Q: The target is the signal recognition particle protein Srp19 from Nitrososphaerota.

Target sequence: MKDYDHVIVWLDYFNKNLSRSQGRRLNKEYSVPSPMLDDLSAAAKMAGYTVHSTNNMVRHPRRSNQKSGYIVIPKAGPKTRVLYRIAPKLVRVANRSKKSRPVGLKN

Starting minibinder sequence: QIDAESEKLLDEVSRIYMEFYIAEDNGEDLIALLKKFEKELASLFKKLRKNLSDKFYKEYYEEYKEFMKFAEEIVKARNQ

Predicted complex (target, then binder):
């Protein structure tokens, strides 16, 4: 019953540049290009969640060749509720970060 | 691999989840909304069962079950 008191929220869930096969879980309209782990953590806090930990440089099961990351938050309802409350905040946070966009995504 | 038809069906599922959670955040009436979405999600997942691999279907179906359980509990609590 209490085996999973936490939800793992992968950065890839919100990545507009990934297919659903590659790990994206939300519509592209609710996703951002090349999301950053710090932005995901900030978005989760904006959505009212406590971020227990973050883990950087971890491969998502469906995408083994690129670094990714996740945050761990307390379970507060279904995973969909967590993801879909975070996504709009992540879009907002990522838009504010656009001024420092990485230049290495041309290929 | 998830094909184009399945992508469209999953996009519809995602839109339903987003609309429900926005309505929840806004304090809107969830009872009528859930009755509508229950029918739509059931139809969508019948189609997804035919199109998705067992691996992907299990993942999305478990998500759907968890959503419905939560949504039904909210509606039940409001009628108490």
């Amino acid at each position: 019953m209490k085996d999973y008191d936490h939800v793992i929220v992968w950065l890839d869930y919100f990545n507009k540049n990934l297919s659903r096969s590659q790990g994206r879980r939300l519509n592209k309209e609710y996703s951002v290009p090349s999301p950053m782990l710090d932005d995901l953590s900030a978005a989760a806090k904006m959505a009212g969640y406590t971020v227990h930990s973050t883990n950087n440089m971890v491969r998502h099961p469906r995408r083994s060749n690129q670094k990714s990351g996740y945050i761990v938050i307390p379970k507060a309802g279904p995973k969909t509720r967590v993801l879909y409350r975070i996504a709009p905040k992540l879009v907002r946070v990522a838009n504010r970060s656009k001024k420092s966009r990485p230049v290495g995504l041309k290929n | 691999q998830i094909d184009a038809e399945s992508e469209k069906l999953l996009d519809e599922v995602s839109r339903i989840y987003m609309e429900f959670y926005i309505a929840e955040d806004n304090g809107e009436d969830l009872i009528a909304l859930l009755k509508k979405f229950e029918k739509e999600l059931a139809s969508l997942f019948k189609k997804l069962r035919k199109n998705l691999s067992d691996k992907f279907y299990k993942e999305y179906y478990e998500e759907y079950k968890e959503f419905m359980k939560f949504a039904e509990e909210i509606v039940k609590a409001r009628n108490q």

A: Every structure and outcome here is a computed prediction, and none comes from a binding measurement.

Q: In the binder's first helix, Tyr17 rests against the target's Thr80 and Tyr84. What does mutating Tyr17 to His do?

A: The design ranks lower than the start. Histidine touches and hydrogen-bonds to Tyr84 but loses Thr80, probably because its smaller ring cannot cover both.

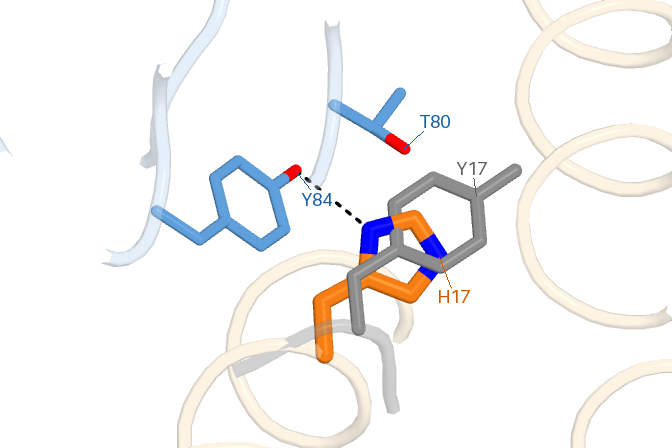
Tyr17 to His beside Thr80 and Tyr84, with the old side chain gray, the new one orange and target residues blue. Throughout, dashed lines are the polar contacts of just the one model drawn; some don't hold up in repeat predictions, and the text doesn't count them.

Q: Next along that helix, Met18 lies against the target's Tyr30, Tyr84 and Pro88. What about Met18 to Ile?

A: Predicted affinity falls. Isoleucine keeps both tyrosines but misses Pro88, suggesting that this hydrophobic patch suits methionine's long, flexible chain.

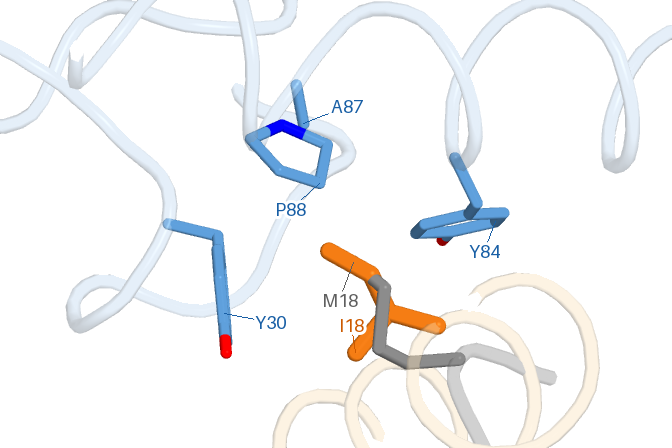
Met18 to Ile, with the target's Tyr30, Tyr84, Ala87 and Pro88.

Q: Glu24, later in the first helix, forms a salt bridge with the target's Arg81. How does Glu24 to Ile fare?

A: It ranks about level. Isoleucine only grazes Arg81, but the binder's Asp25 now pairs with that arginine, which may compensate.

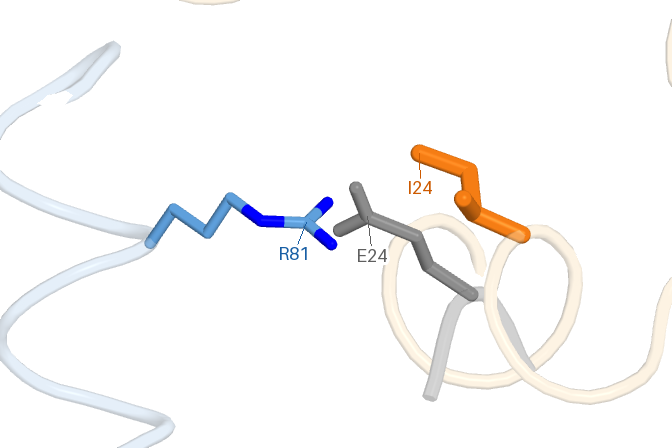
Glu24 to Ile beside the target's Arg81.

Q: Gln1, in the binder's opening loop, just brushes the target's Ser21. And Gln1 to Thr?

A: Predicted affinity is essentially unchanged. Threonine makes equally little contact, so there seems little to gain or lose from this swap.

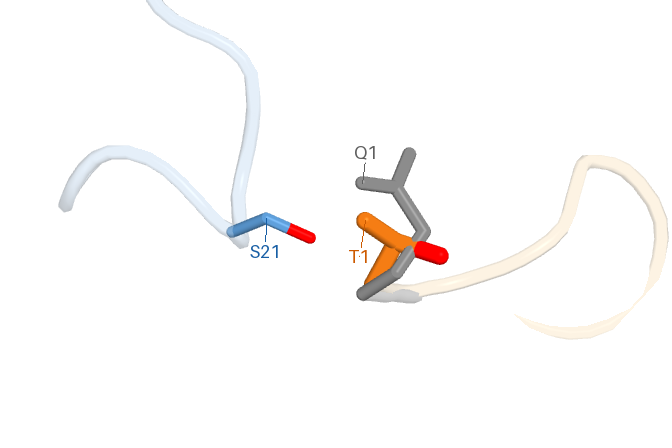
Gln1 to Thr near the target's Ser21.

Q: In the binder's third helix, Phe56 sits against the target's Ser21 and Arg62. What follows from Phe56 to Glu?

A: This design ranks lower. Glutamate finds no lasting partner, even with an arginine nearby, and the binder's Glu7 loses its salt bridge to the target's Arg20. Replacing a nonpolar ring with a charge may unsettle this end of the interface.

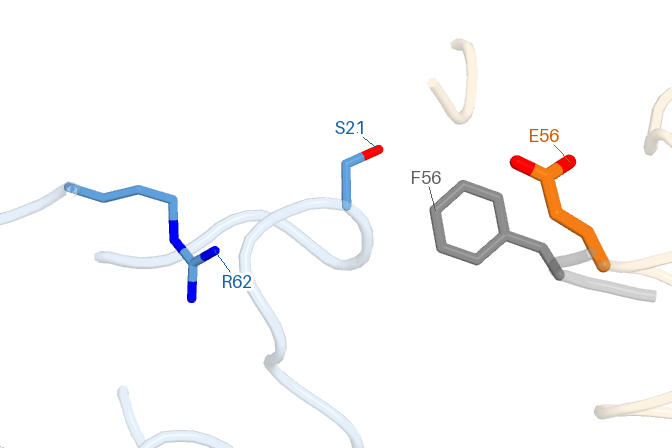
Phe56 to Glu, with the target's Ser21 and Arg62.

Q: Glu63, in the same helix, pairs with the target's Arg25 and touches Thr80. What happens with Glu63 to Asp?

A: Predicted affinity rises, and this becomes the current lead. Aspartate keeps both interactions, while the binder's Ser14 gains contact with the target's Asn27. A shorter chain may give up less freedom in forming the salt bridge, though the contacts don't establish that.

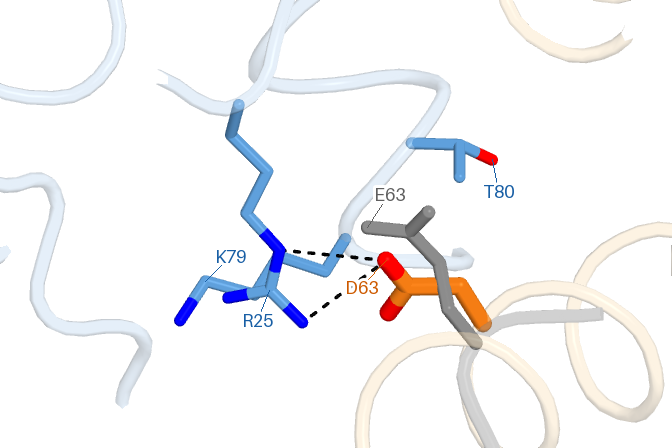
Glu63 to Asp, with the target's Arg25, Lys79 and Thr80.

Q: Ser14, in the first helix, hydrogen-bonds to the target's Arg20 and Tyr84 and nestles against Asn27 and Tyr84. What about Ser14 to Asn?

A: It ranks below the current lead. Asparagine makes the same contacts, so they don't explain the drop. The spot may simply be tight for a larger side chain.

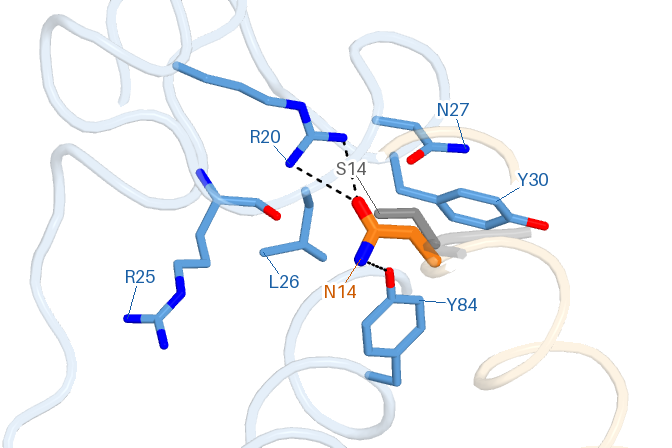
Ser14 to Asn among the target's Arg20, Arg25, Leu26, Asn27, Tyr30 and Tyr84.

Q: Suppose Tyr17 to Phe comes with Glu24 to Val. The old residues meet the target's Thr80 and Tyr84, and Arg81, respectively.

A: The ranking hardly moves, so neither is kept. Phenylalanine retains Thr80 but not Tyr84, and the binder's Asp25 again pairs with Arg81, which valine scarcely reaches. Tyr17's hydroxyl appears dispensable, at least in this combination.

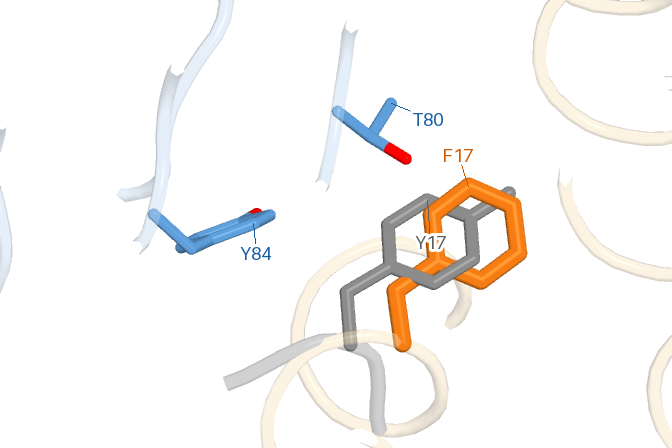
Tyr17 to Phe, with the target's Thr80 and Tyr84.

Q: What if Glu24 to Pro replaces that salt bridge with the target's Arg81?

A: Predicted affinity stays about the same. Proline has no stable target contact, and the binder's Asp25 loses its pairing with the target's Arg85. Proline often disrupts helices, but may be tolerated this near the helix's end.

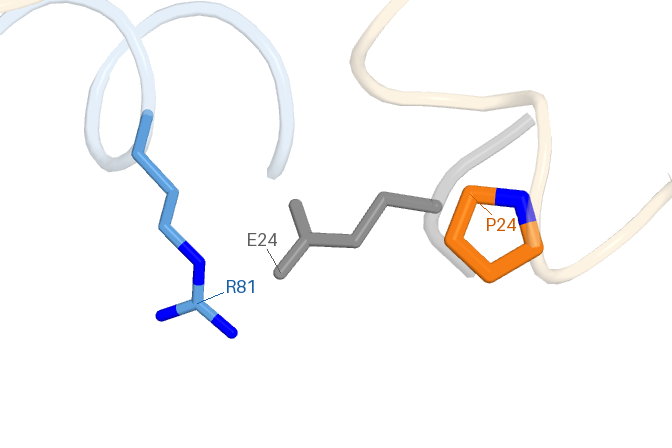
Glu24 to Pro beside the target's Arg81.

Q: In the third helix, Tyr60 hydrogen-bonds to the target's Arg20, and Phe70 lies against Pro78 and Arg81. How do Tyr60 to Asp and Phe70 to Ile do together?

A: The pair ranks lower. Aspartate hardly reaches Arg20, isoleucine keeps both of Phe70's partners, and the binder's Glu7 loses its salt bridge to Arg20. Losing either ring could be responsible.

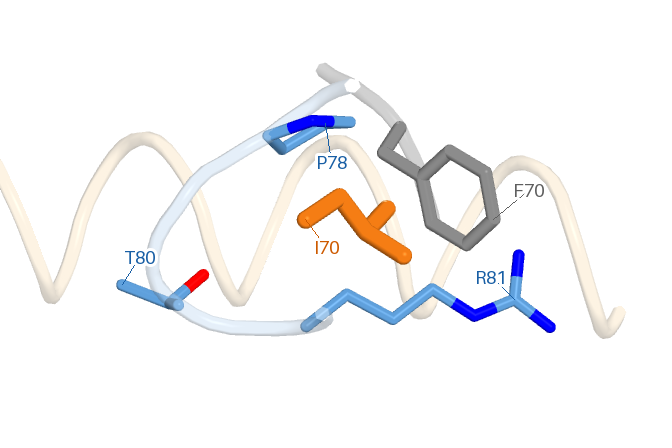
Phe70 to Ile, with the target's Pro78, Thr80 and Arg81.

Q: Arg15, in the first helix, only skims the target's Asn27 and Tyr30. What does Arg15 to Glu bring?

A: There is no clear change in rank. Glutamate hydrogen-bonds to both and packs against Tyr30, but sits near the target's Glu29, where repulsion may cancel the gain.

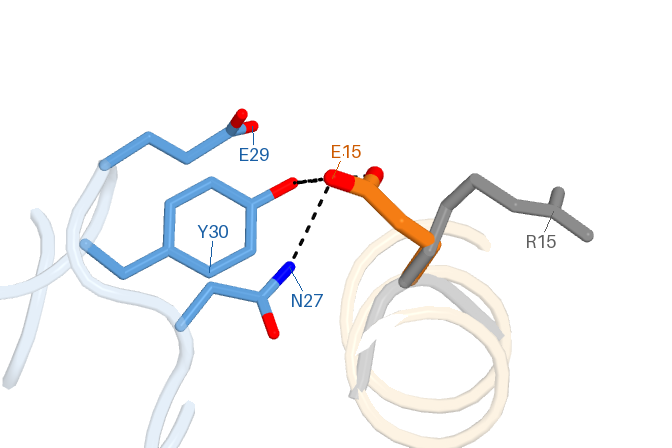
Arg15 to Glu, with the target's Asn27, Glu29 and Tyr30.

Q: Glu59, in the third helix, makes only glancing contact with the target's Arg25. And Glu59 to Tyr?

A: Predicted affinity holds roughly steady. Tyrosine lies against Arg25 and hydrogen-bonds to it, while the binder's Tyr60 loses its hydrogen bond to the target's Arg20, possibly an even trade.

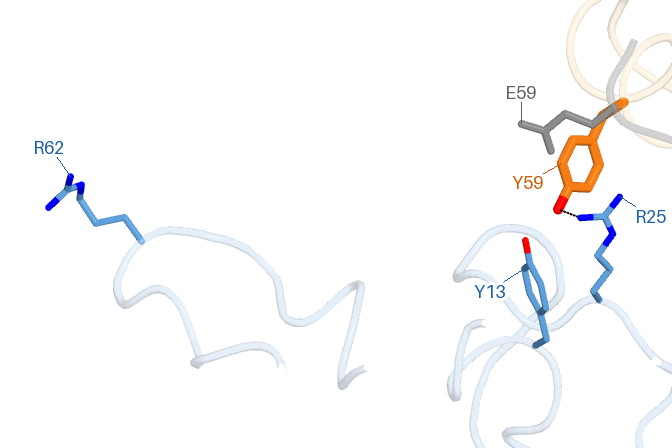
Glu59 to Tyr, with the target's Tyr13, Arg25 and Arg62.

Q: In the first helix, Leu10 touches the target's Arg20 and hydrogen-bonds to it through its own backbone. Tyr21 packs against the target's Thr80, Arg81 and Tyr84, hydrogen-bonding to Thr80 and the Arg81 backbone. What about Leu10 to Phe with Tyr21 to Trp?

A: The design ranks lower. Phenylalanine still touches Arg20, without the hydrogen bond. Tryptophan contacts Pro78 and Arg81 and bonds to Thr80, but loses Tyr84 and the backbone bond. The bulkier ring may fit poorly, though either mutation could be the cause.

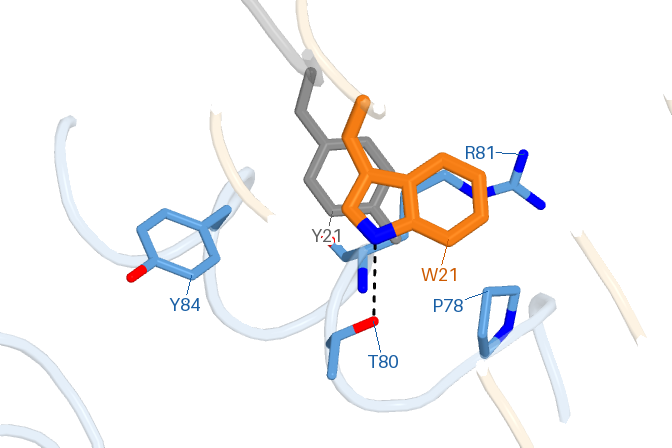
Tyr21 to Trp, with the target's Pro78, Thr80, Arg81 and Tyr84.

Q: Consider Met18 to Phe with Tyr21 to Leu. Met18 touches the target's Tyr30, Tyr84 and Pro88, and Tyr21 its Thr80, Arg81 and Tyr84.

A: Predicted affinity falls sharply. Phenylalanine misses Pro88, as isoleucine did. Leucine touches only Arg81 and has no hydroxyl for hydrogen bonding. Both losses plausibly contribute, but their shares can't be separated.

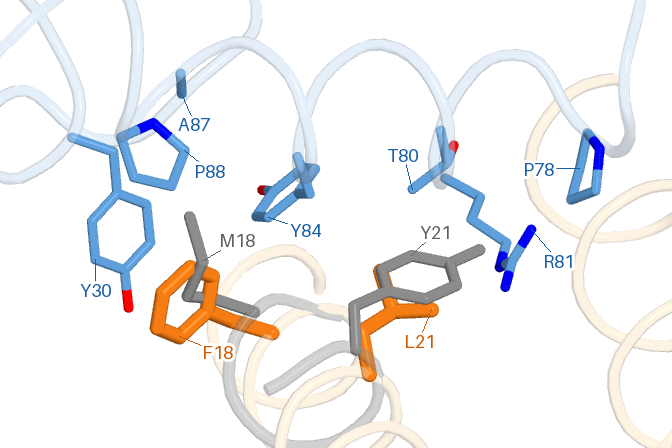
Tyr21 to Leu and Met18 to Phe, with the target's Tyr30, Pro78, Thr80, Arg81, Tyr84, Ala87 and Pro88.

Q: And Leu10 to Trp with Tyr21 to Arg, changing the residues against the target's Arg20 and its Thr80, Arg81 and Tyr84?

A: That ranks far lower. Tryptophan scarcely meets Arg20, and the new arginine puts a positive charge against Arg81. The binder shifts position, with its Ile2 losing contact and its Glu7 its salt bridge with Arg20. Repulsion, bulk or both may drive the move.

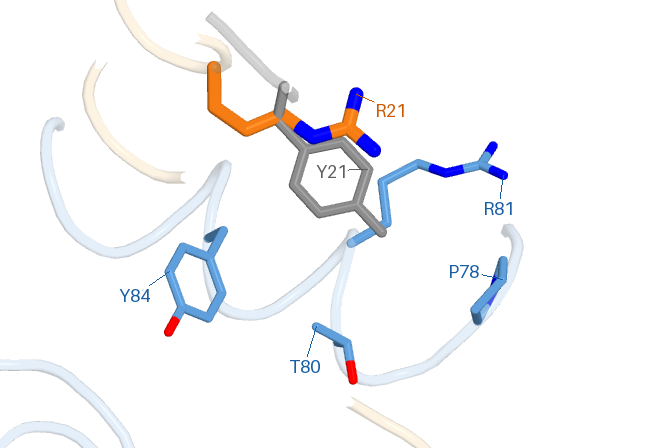
Tyr21 to Arg, with the target's Pro78, Thr80, Arg81 and Tyr84.

Q: Gln1 brushes the target's Ser21, and Ile22, in the first helix, has no lasting target contact. What comes of Gln1 to His with Ile22 to Thr?

A: The design ranks higher and becomes the current lead, adding both mutations to Asp63. Neither new residue engages the target any further. The binder's Ser14 and Tyr60 lose hydrogen bonds to Arg20, and Ser14 gains one to the target's Asn27 backbone. These shifts don't explain the improvement, and neither mutation can be credited alone.

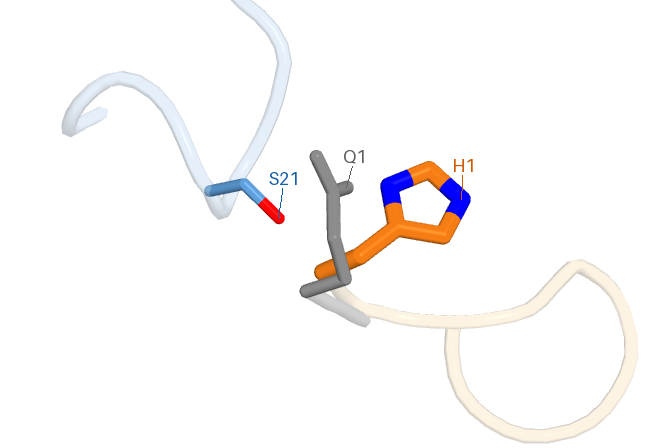
Gln1 to His near the target's Ser21.

Q: Tyr60 now only skims the target's Arg20, Arg24 and Arg25, while Asp63 pairs with Arg25 and touches Thr80. What about Tyr60 to Arg with Asp63 to Gln?

A: It ranks about even with the current lead. The new arginine sits near the like-charged Arg20 and Arg25, and glutamine makes only faint contacts. The binder's Glu59 takes over the Arg25 salt bridge, perhaps offsetting this.

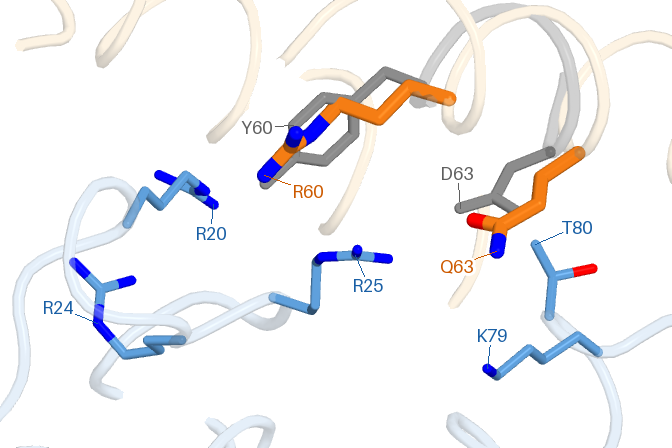
Tyr60 to Arg and Asp63 to Gln, with the target's Arg20, Arg24, Arg25, Lys79 and Thr80.

Q: In the current lead, Phe56 rests on the target's Ser21. How does Phe56 to Val compare?

A: Predicted affinity barely changes, although valine has no lasting target contact. The earlier drop with glutamate may therefore reflect its charge more than the missing ring, though that was a different lead.

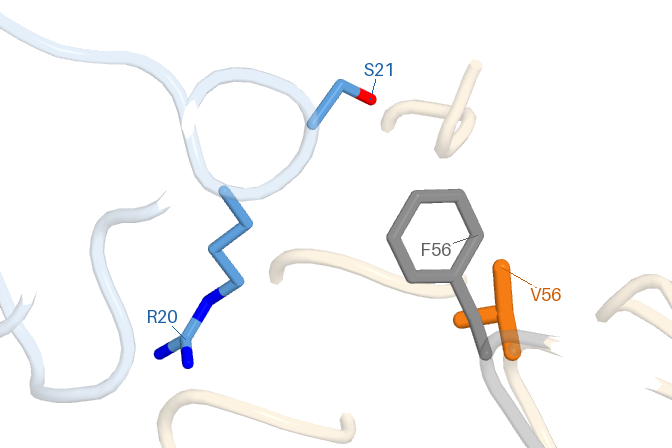
Phe56 to Val, with the target's Arg20 and Ser21.

Q: Glu7, in the first helix, forms salt bridges with the target's Arg20 and Arg24, while Glu59 grazes Arg25. What do Glu7 to Lys and Glu59 to Phe do?

A: Predicted affinity falls. Lysine loses the salt bridges and hardly touches Arg20, while phenylalanine lies against Arg25. Since tyrosine at 59 made little difference earlier, the charge reversal is the likelier cause, though it isn't isolated.

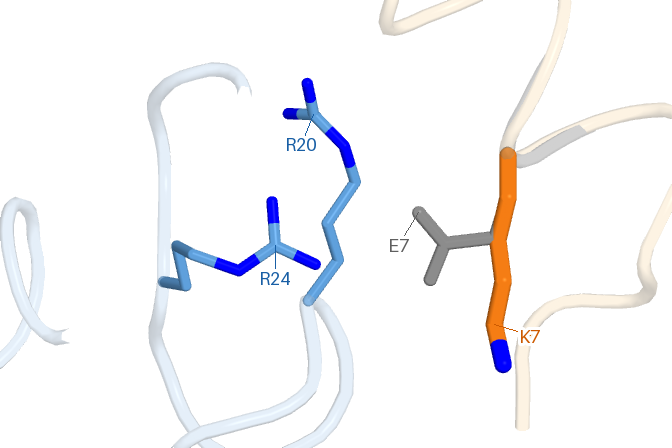
Glu7 to Lys, with the target's Arg20 and Arg24.

Q: Which design is best overall?

A: The one carrying Gln1 to His, Ile22 to Thr and Glu63 to Asp. It ranks above the start, and its interface is predicted with confidence.

Final sequence: HIDAESEKLLDEVSRIYMEFYTAEDNGEDLIALLKKFEKELASLFKKLRKNLSDKFYKEYYEDYKEFMKFAEEIVKARNQ

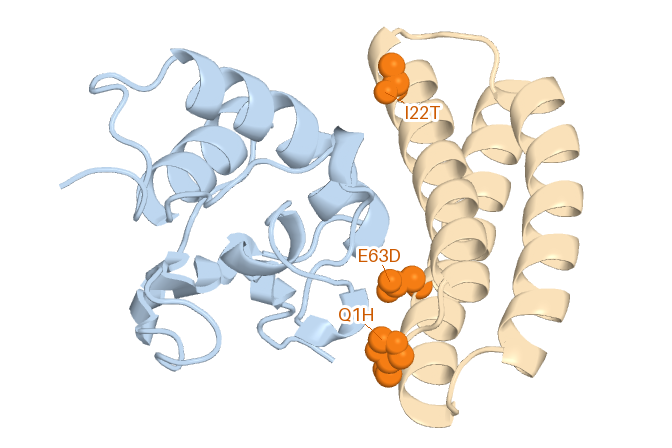
The final complex, with the target pale blue, the binder pale orange and side chains that differ from the start as orange spheres.

Q: What does this target want from a binder?

A: The predictions favor a first helix that fits closely around the target's Tyr84. That means small, polar Ser14, a six-membered aromatic ring at 17, flexible Met18 reaching the target's Pro88, and Tyr21 combining packing with hydrogen bonds to its Thr80 and Arg81. Evidence for Tyr21 comes only from paired mutations, as does that for the binder's Leu10 and Phe70.

Around this core, they favor acids facing the target's basic residues: Glu7 for Arg20 and Arg24, and aspartate over glutamate at 63 for Arg25. The binder's Asp11, Asp25 and Glu66 also form salt bridges but remain untested. Binder positions 15, 24 and 59 appear tolerant, and extra contacts at 15 or 59 bring no predicted gain.

The predictions argue against positive charge at 7 or 21, bulky rings at 10, glutamate at 56, and replacements at 18 or 21 that give up the contacts around Tyr84.